Tuning a nanobody against a YunG family protein

The target, a YunG family protein from Paenibacillus, or possibly one domain of it: MNTRSFTGTLYDHITAVLLESWSLQTSSKWKADNPALGQCGVTALVVQDHLGGDILKTMTERGWHYYNRINNDVYDFTATQFAGDIEYLHVLSSRADAFSDTNQEQYEALSCKMAELLNGQK

The starting nanobody: QVQLVESGGGLVQAGGSLRLSCAASGFTVSDKLMAWYRQAPGKEREWVAAIERGSGSTKYADSVKGRFTISRDNAKNTVYLQMNSLKPEDTAVYYCYVGSRSGYWGQGTQVTVSA

Backbone model:
Amino acid sequence: MNTRSFTGTLYDHITAVLLESWSLQTSSKWKADNPALGQCGVTALVVQDHLGGDILKTMTERGWHYYNRINNDVYDFTATQFAGDIEYLHVLSSRADAFSDTNQEQYEALSCKMAELLNGQK
Amino acid sequence: QVQLVESGGGLVQAGGSLRLSCAASGFTVSDKLMAWYRQAPGKEREWVAAIERGSGSTKYADSVKGRFTISRDNAKNTVYLQMNSLKPEDTAVYYCYVGSRSGYWGQGTQVTVSA
Repeated sequence: MNTRSFTGTLYDHITAVLLESWSLQTSSKWKADNPALGQCGVTALVVQDHLGGDILKTMTERGWHYYNRINNDVYDFTATQFAGDIEYLHVLSSRADAFSDTNQEQYEALSCKMAELLNGQK
Repeated sequence: QVQLVESGGGLVQAGGSLRLSCAASGFTVSDKLMAWYRQAPGKEREWVAAIERGSGSTKYADSVKGRFTISRDNAKNTVYLQMNSLKPEDTAVYYCYVGSRSGYWGQGTQVTVSA
């Protein structure tokens, strides 16, 4: 597994919230033993909503994989969906591009759950 | 030690063709995600094409689809960019890139397309 670009309290906090938020409502591929599966586009969008920054993409054998760059640091919150290491191009993407990997219902489901957990954990 | 050396750039008339080469050393090109980027004067570097490790599956930026082809020759440890139907807006320095957490760039090769 490749080392994440950012390791620390923010990464751990957001990862924990995402693990509680991912479900079959946010990806039809969700599994209890691989909750990040199929979540990369929707996660990149919702993370950008909360933390800003850019959406980046790279090529994998399953197609485009989306992730985040925040304050010049790269974060791949859904890297655990892959069995092995992946490699990163850091191609600049967009919300429209990332949205092609998800749909409105999935985006709203994750967005709502993330807001609930982040705001309710005061 | 990873090295990427691009060659094959030059001046060409619009509608013409060029083939860029990226000779790699320090790793095997078929084991890595390889890509071409370009940077035109006054613009940010942009992705052009990529070839996946193993399978050799390819993807292209919309601006070059149908005109450019990325390929590799594993015996020569070299990645190519065949550029056909060149336009003045293709004028840029072209960079070879190997995917990794930090990534590695070649020195670049200039392509100039005249009207």

The site comprises the target's Met59 and Trp64, in strands, and its loop residues Thr60, Glu61 and Asp85 through Val91. It mixes acidic side chains, hydrophobic surface and exposed backbone. Numbering runs sequentially along each chain, not by an antibody scheme, and residues are the binder's unless assigned to the target.

All structures and binding changes here are computed predictions, not observations. Each candidate is compared with the parent sequence, the best design up to that point.

In CDR3, Tyr97 hydrogen-bonds to the backbone of target Tyr88 and rests against Leu89, while Gly99 grazes target Glu87 and Tyr88. Is it true that Tyr97 to Phe with Gly99 to Arg would leave binding unaffected?

Result: No, predicted binding drops sharply, with no reliable bound arrangement. Phe lacks the hydrogen-bonding hydroxyl and Arg adds bulk, so either could be responsible.

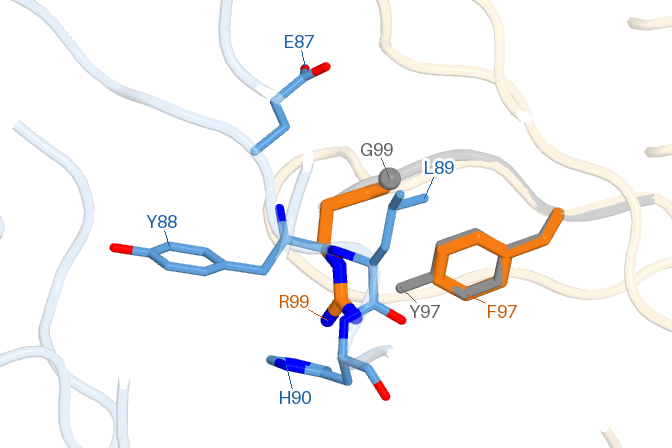
Tyr97 to Phe and Gly99 to Arg, overlaid on the parent's pose near target Glu87 to His90, with old side chains gray, new ones orange and target residues blue. Each close-up shows one of several predicted models, with close polar atoms joined by dashes; the text goes by what most predictions agree on, which may be fewer bonds.

Leu33, in CDR1, lies against target Met59, Glu87 and Leu89, and its backbone hydrogen-bonds to Glu87. Does Leu33 to Tyr improve binding, or is it a liability?

Result: It's a major predicted liability, leaving the binder's placement uncertain. The ring is probably too large for this space.

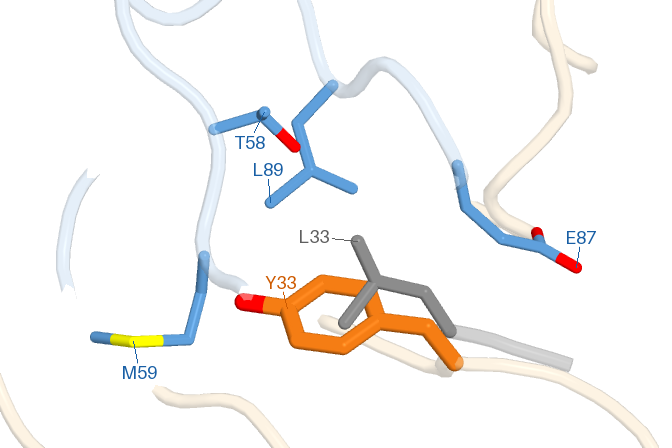
Leu33 to Tyr, with target Met59, Glu87 and Leu89.

Near Leu33, CDR2's Arg53 lies along target Glu87, forms a salt bridge with it and hydrogen-bonds to the target's Asp85 backbone. What's Leu33 to Asp with Arg53 to Pro likely to do to binding?

Result: Likely diminish it greatly, with no dependable complex predicted. Adding an acid and removing a positive charge could each be costly beside target Glu87.

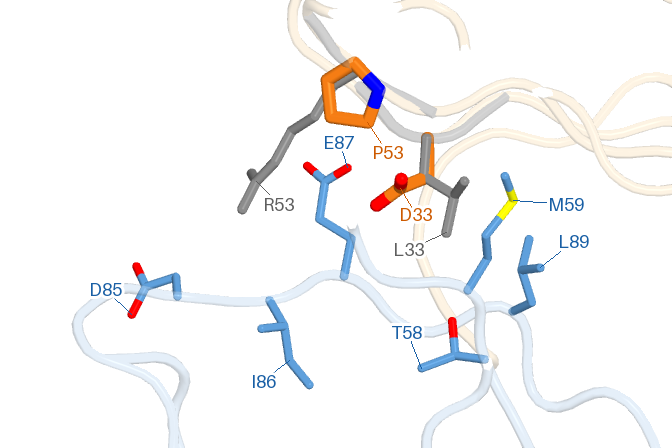
Leu33 to Asp and Arg53 to Pro, overlaid on the parent's pose near target Asp85, Glu87 and Leu89.

In CDR2, Ala50 brushes target Met59 and Leu89, and Ser57 just reaches the same methionine. What does Ala50 to Ile with Ser57 to Gly do to the strength of the complex?

Result: It weakens the modelled complex severely, and the docking becomes doubtful. Ile may crowd the interface, or Gly may loosen the loop.

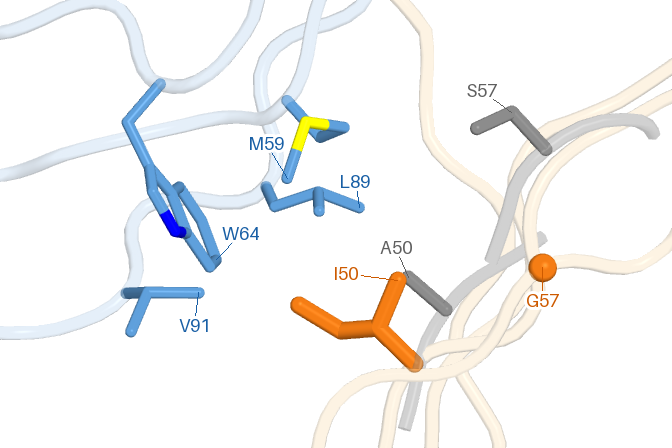
Ala50 to Ile and Ser57 to Gly, with target Met59, Trp64 and Leu89.

Leu33 still touches target Met59, Glu87 and Leu89. Is it true that Leu33 to Ser would leave binding unaffected?

Result: No, predicted binding rises, and this becomes the parent sequence. Ser33 keeps only the contact with target Leu89. Framework Tyr37, already bonded to that leucine's backbone, gains a hydrogen bond to the backbone of target His90, while Tyr97 loses its bond to target Tyr88. A smaller side chain may let the surfaces settle together differently.

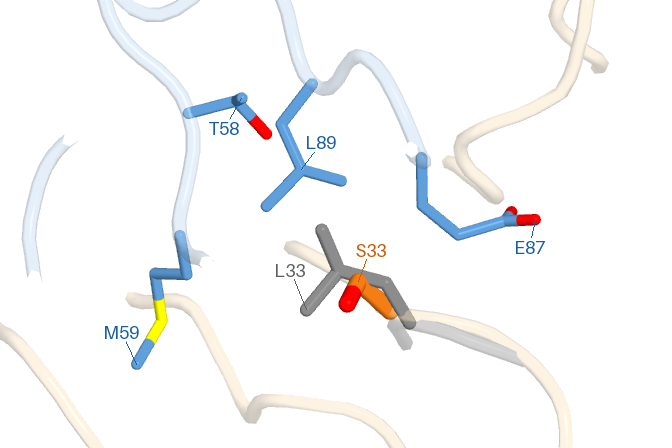
Leu33 to Ser, with target Met59, Glu87 and Leu89.

Arg53 pairs with target Glu87 and bonds to the target's Asp85 backbone. Does Arg53 to Phe improve binding, or is it a liability?

Result: It's a serious liability in the prediction, which finds no convincing fit. Phe offers neither charge nor a side-chain hydrogen bond, probably a poor match for this acidic loop.

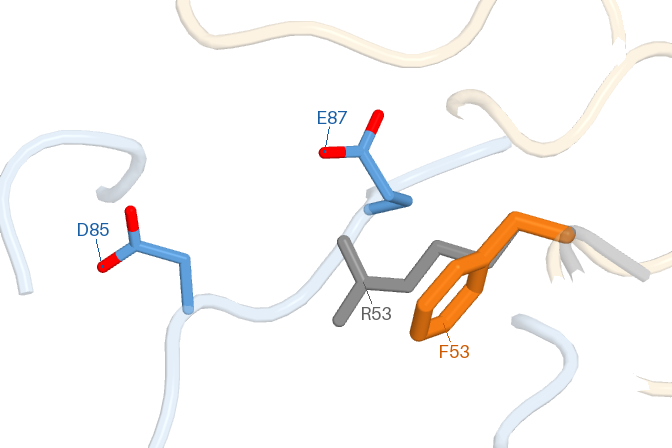
Arg53 to Phe, overlaid on the parent's pose near target Asp85 and Glu87.

In CDR2, Glu52 touches target Met59 and Thr60, close to the like-charged Glu61. The binder's Lys59 lies against target Met59 and Trp64. What's Glu52 to Trp with Lys59 to Met likely to do to binding?

Result: Likely reduce it drastically, with the complex poorly defined. Trp may be too bulky, or the lysine's charge may matter; the pair cannot tell us which.

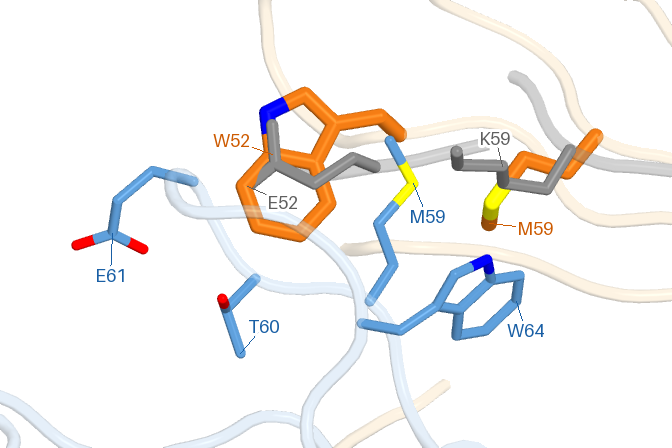
Glu52 to Trp and Lys59 to Met, with target Met59, Thr60, Glu61 and Trp64.

Ala50 now sits against target Met59. What does Ala50 to Val do to the strength of the complex?

Result: It is predicted to weaken it greatly, leaving no trustworthy arrangement. Together with the earlier Ile candidate, this suggests there is no room for a branched side chain.

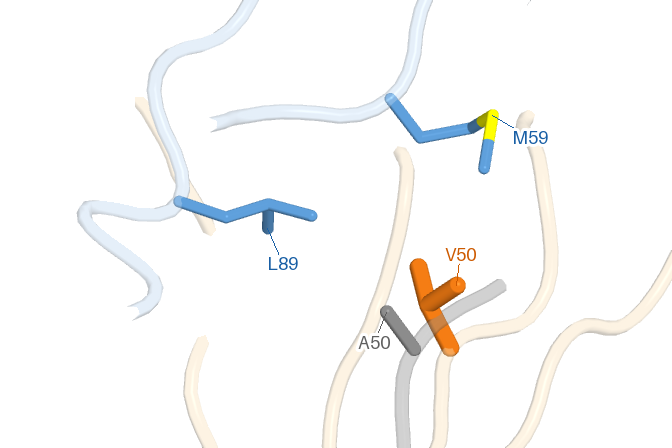
Ala50 to Val, with target Met59 and Leu89.

Glu52 meets target Met59 and Thr60, with Glu61 nearby. Is it true that Glu52 to Leu would leave binding unaffected?

Result: No, computed binding rises, and Leu52 joins the parent sequence. It nestles against all three target residues. The likely benefit is removing charge repulsion while giving the methionine a moderately sized hydrophobic partner.

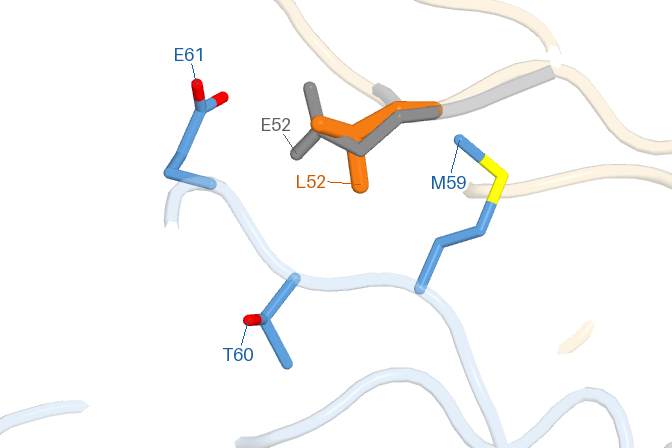
Glu52 to Leu, with target Met59, Thr60 and Glu61.

Ser33 rests against target Leu89. Does Ser33 to Glu improve binding, or is it a liability?

Result: It's a large predicted liability. Glu33 touches target Glu87 as well as Leu89, but the added contact brings two acids together, and they probably repel.

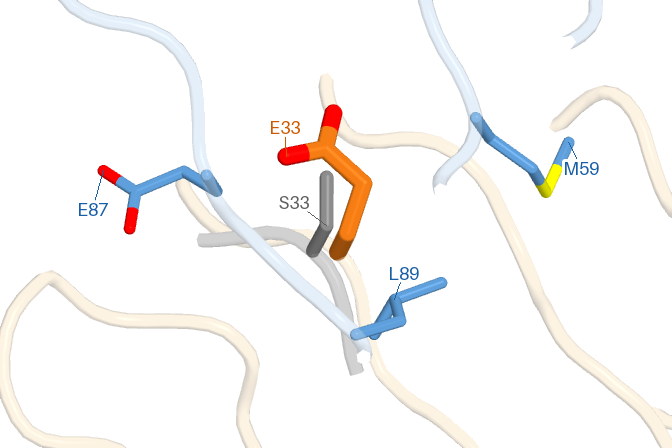
Ser33 to Glu, with target Met59, Glu87 and Leu89.

Asp31, in CDR1, only skims target Glu87. What's Asp31 to Thr likely to do to binding?

Result: Likely nothing, so the parent stays. Thr31 is just as peripheral. Arg53 gains a salt bridge with target Glu61, without a clear predicted benefit.

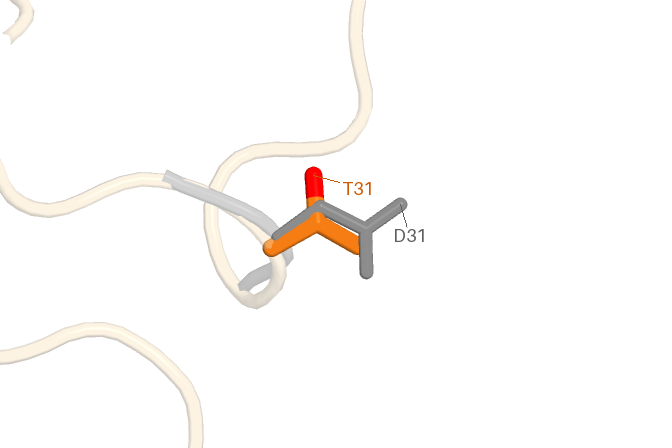
Asp31 to Thr, with no target residue close enough to draw.

Asp31 remains at the fringe of target Glu87, while Arg53 engages that glutamate and the target's Asp85 backbone. What does Asp31 to Thr with Arg53 to Lys do to the strength of the complex?

Result: Nothing notable in the prediction, and neither is kept. Thr31 stays marginal. Lys53 loses the backbone bond but still lies along target Glu87 and pairs with it, suggesting that positive charge matters most here.

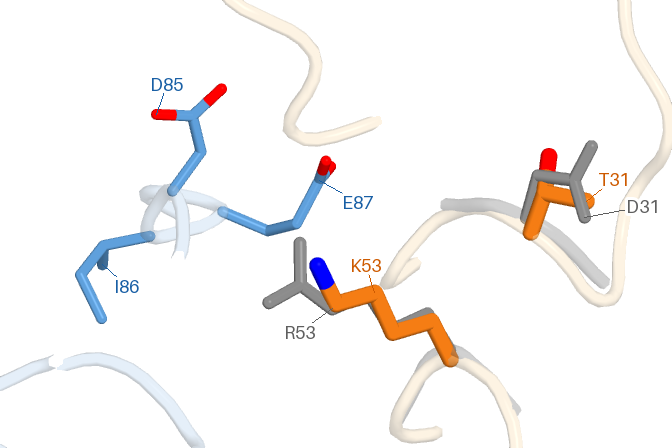
Asp31 to Thr and Arg53 to Lys, with target Asp85, Ile86 and Glu87.

Asp31 grazes target Glu87, and CDR3's Ser102 has a faint contact with target Thr3. Is it true that Asp31 to Thr with Ser102 to Pro would leave binding unaffected?

Result: No, predicted binding rises, and both enter the parent sequence. Thr31 stays peripheral and Pro102 makes no lasting contact, but neighboring Arg101 gains a hydrogen bond to the backbone of target Ile86. Since Thr31 alone was neutral, the gain appears to need the proline, which may steady CDR3.

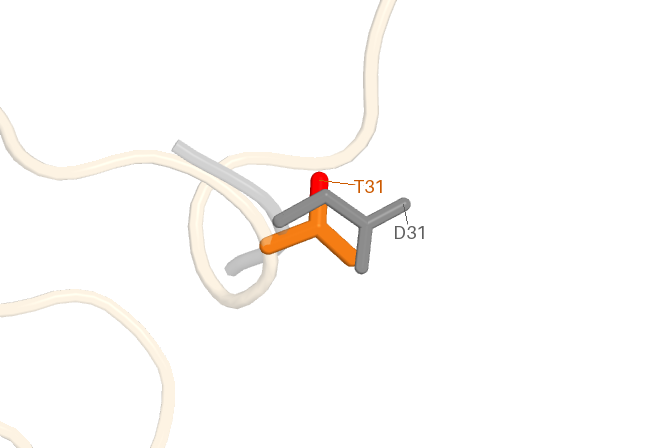
Asp31 to Thr, with no target residue near enough to show.

Ala35, in CDR1, lightly touches target Leu89. Does Ala35 to Leu improve binding, or is it a liability?

Result: It's a severe predicted liability, with no settled binding position. The larger side chain may take space that the target's leucine needs.

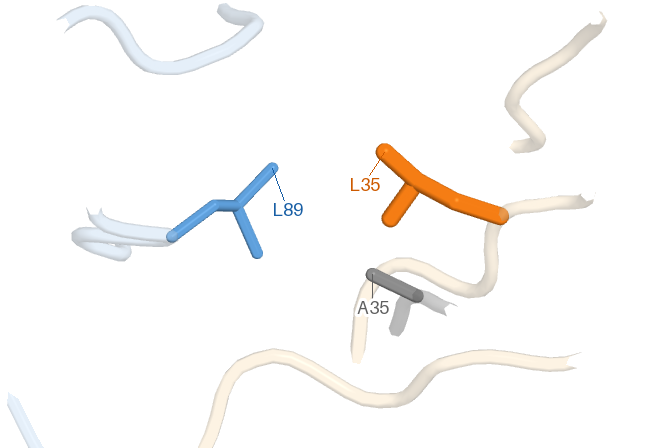
Ala35 to Leu, with target Leu89.

In the current parent, Ser33 hydrogen-bonds to target Glu87 through both backbone and side chain, and touches Leu89. What's Ser33 to Asn likely to do to binding?

Result: Likely very little, and Ser stays. Asn33 keeps its backbone bond to target Glu87, bonds to the backbones of target Met59 and Glu87, and contacts Glu87 and Leu89. Another compact, neutral polar residue seems to serve equally well.

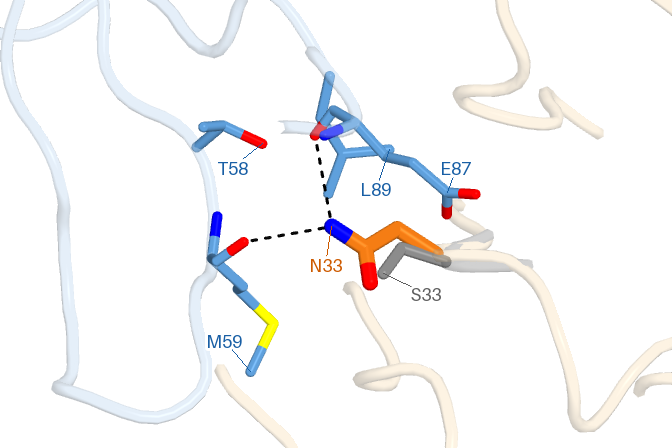
Ser33 to Asn, with target Met59, Glu87 and Leu89.

Lys32, in CDR1, forms a salt bridge with target Glu87. What does Lys32 to Tyr do to the strength of the complex?

Result: It weakens the modelled complex. Tyr32 leans on target Glu87 without pairing charges, and Ser33 trades its hydrogen bonds to that residue for simple contact. Packing apparently cannot replace these polar interactions.

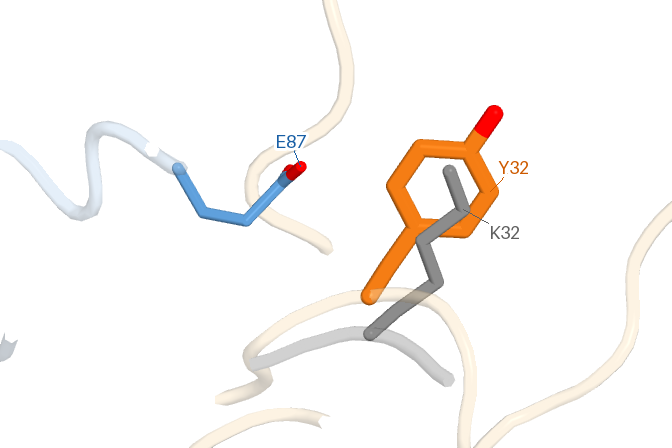
Lys32 to Tyr, with target Glu87.

Arg53 now bridges target Glu61 and Glu87 and bonds to the target's Asp85 backbone, while Lys59 lies against target Met59 and Trp64. Is it true that Arg53 to Lys with Lys59 to Ile would leave binding unaffected?

Result: No, predicted binding falls steeply. Ile59 keeps its neighbors, but Lys53 merely touches target Glu87. Lys32 loses its salt bridge, and Ser33 and Ala50 lose contact with target Leu89 and Met59 respectively, although Tyr97 regains its bond to target Tyr88. Lys53 was tolerated earlier, which casts suspicion on Ile59, but the parent has changed and neither is isolated.

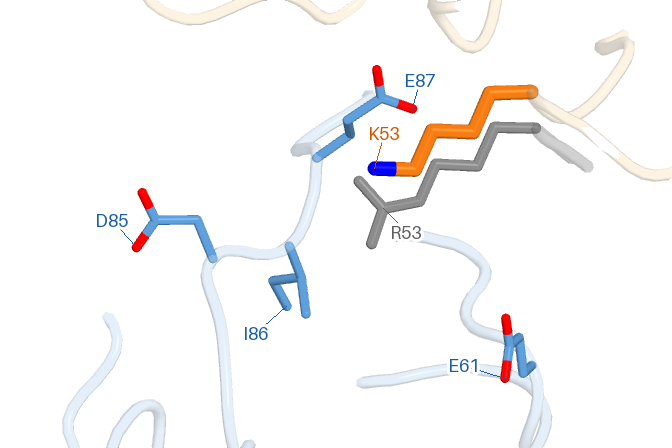
Arg53 to Lys, with target Glu61, Asp85, Ile86 and Glu87.

Gly99 sits just within reach of target Glu87, Tyr88 and Leu89. Does Gly99 to Val improve binding, or is it a liability?

Result: It's a heavy predicted liability, with no credible complex. As with the earlier Arg candidate, a side chain may crowd the target's loop or distort CDR3.

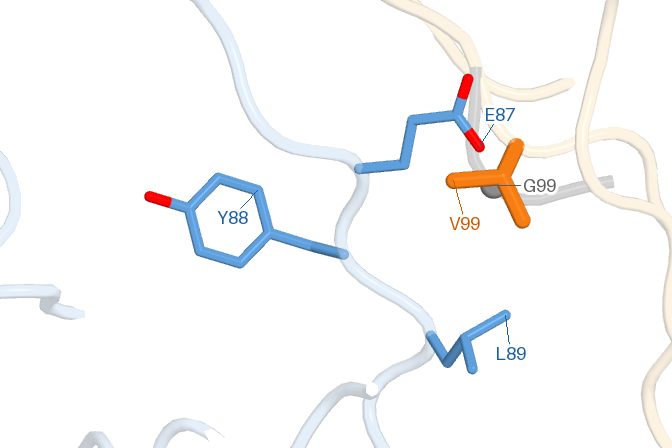
Gly99 to Val, with target Glu87, Tyr88 and Leu89.

The best design carries Asp31 to Thr, Leu33 to Ser, Glu52 to Leu and Ser102 to Pro. Its interface is confidently modelled, and its predicted binding is far better than the starting nanobody's.

Its sequence: QVQLVESGGGLVQAGGSLRLSCAASGFTVSTKSMAWYRQAPGKEREWVAAILRGSGSTKYADSVKGRFTISRDNAKNTVYLQMNSLKPEDTAVYYCYVGSRPGYWGQGTQVTVSA

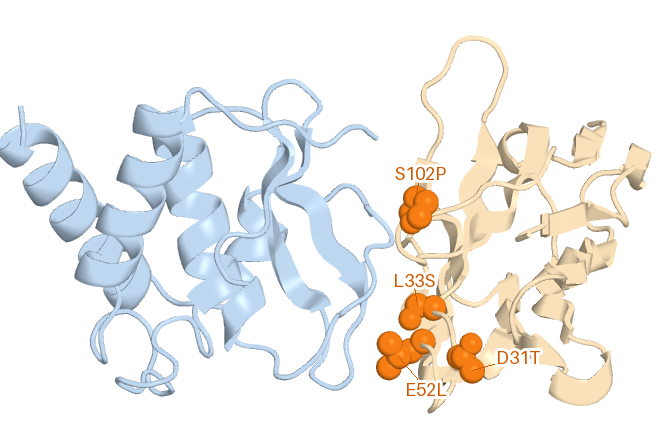
The final complex, with the target pale blue, the binder pale orange and the substituted side chains as orange spheres.

What does this target want? The predictions favor positive charge facing its acids: Lys32 and Arg53 at target Glu87, with Arg53 also reaching Glu61, and Arg101 at target Asp85. Position 33 does best with a compact, neutral hydrogen-bonding residue, Ser or Asn. Leu suits position 52, against target Met59 and Thr60, and Pro102 appears to help indirectly.

Around these, Tyr37 bonds to the backbone of target Leu89 and His90, Trp47 covers target Trp64 and Val91, Tyr97 meets target Leu89, and Lys59 lies over target Met59 and Trp64. Their chemistry is sensible to retain, though none was substituted alone.

The predictions disfavor acids at 33 and 52, aromatic rings at 32, 33 and 53, and added bulk at Ala35, Ala50 and Gly99, where a light contact seems to mean there is little room to spare.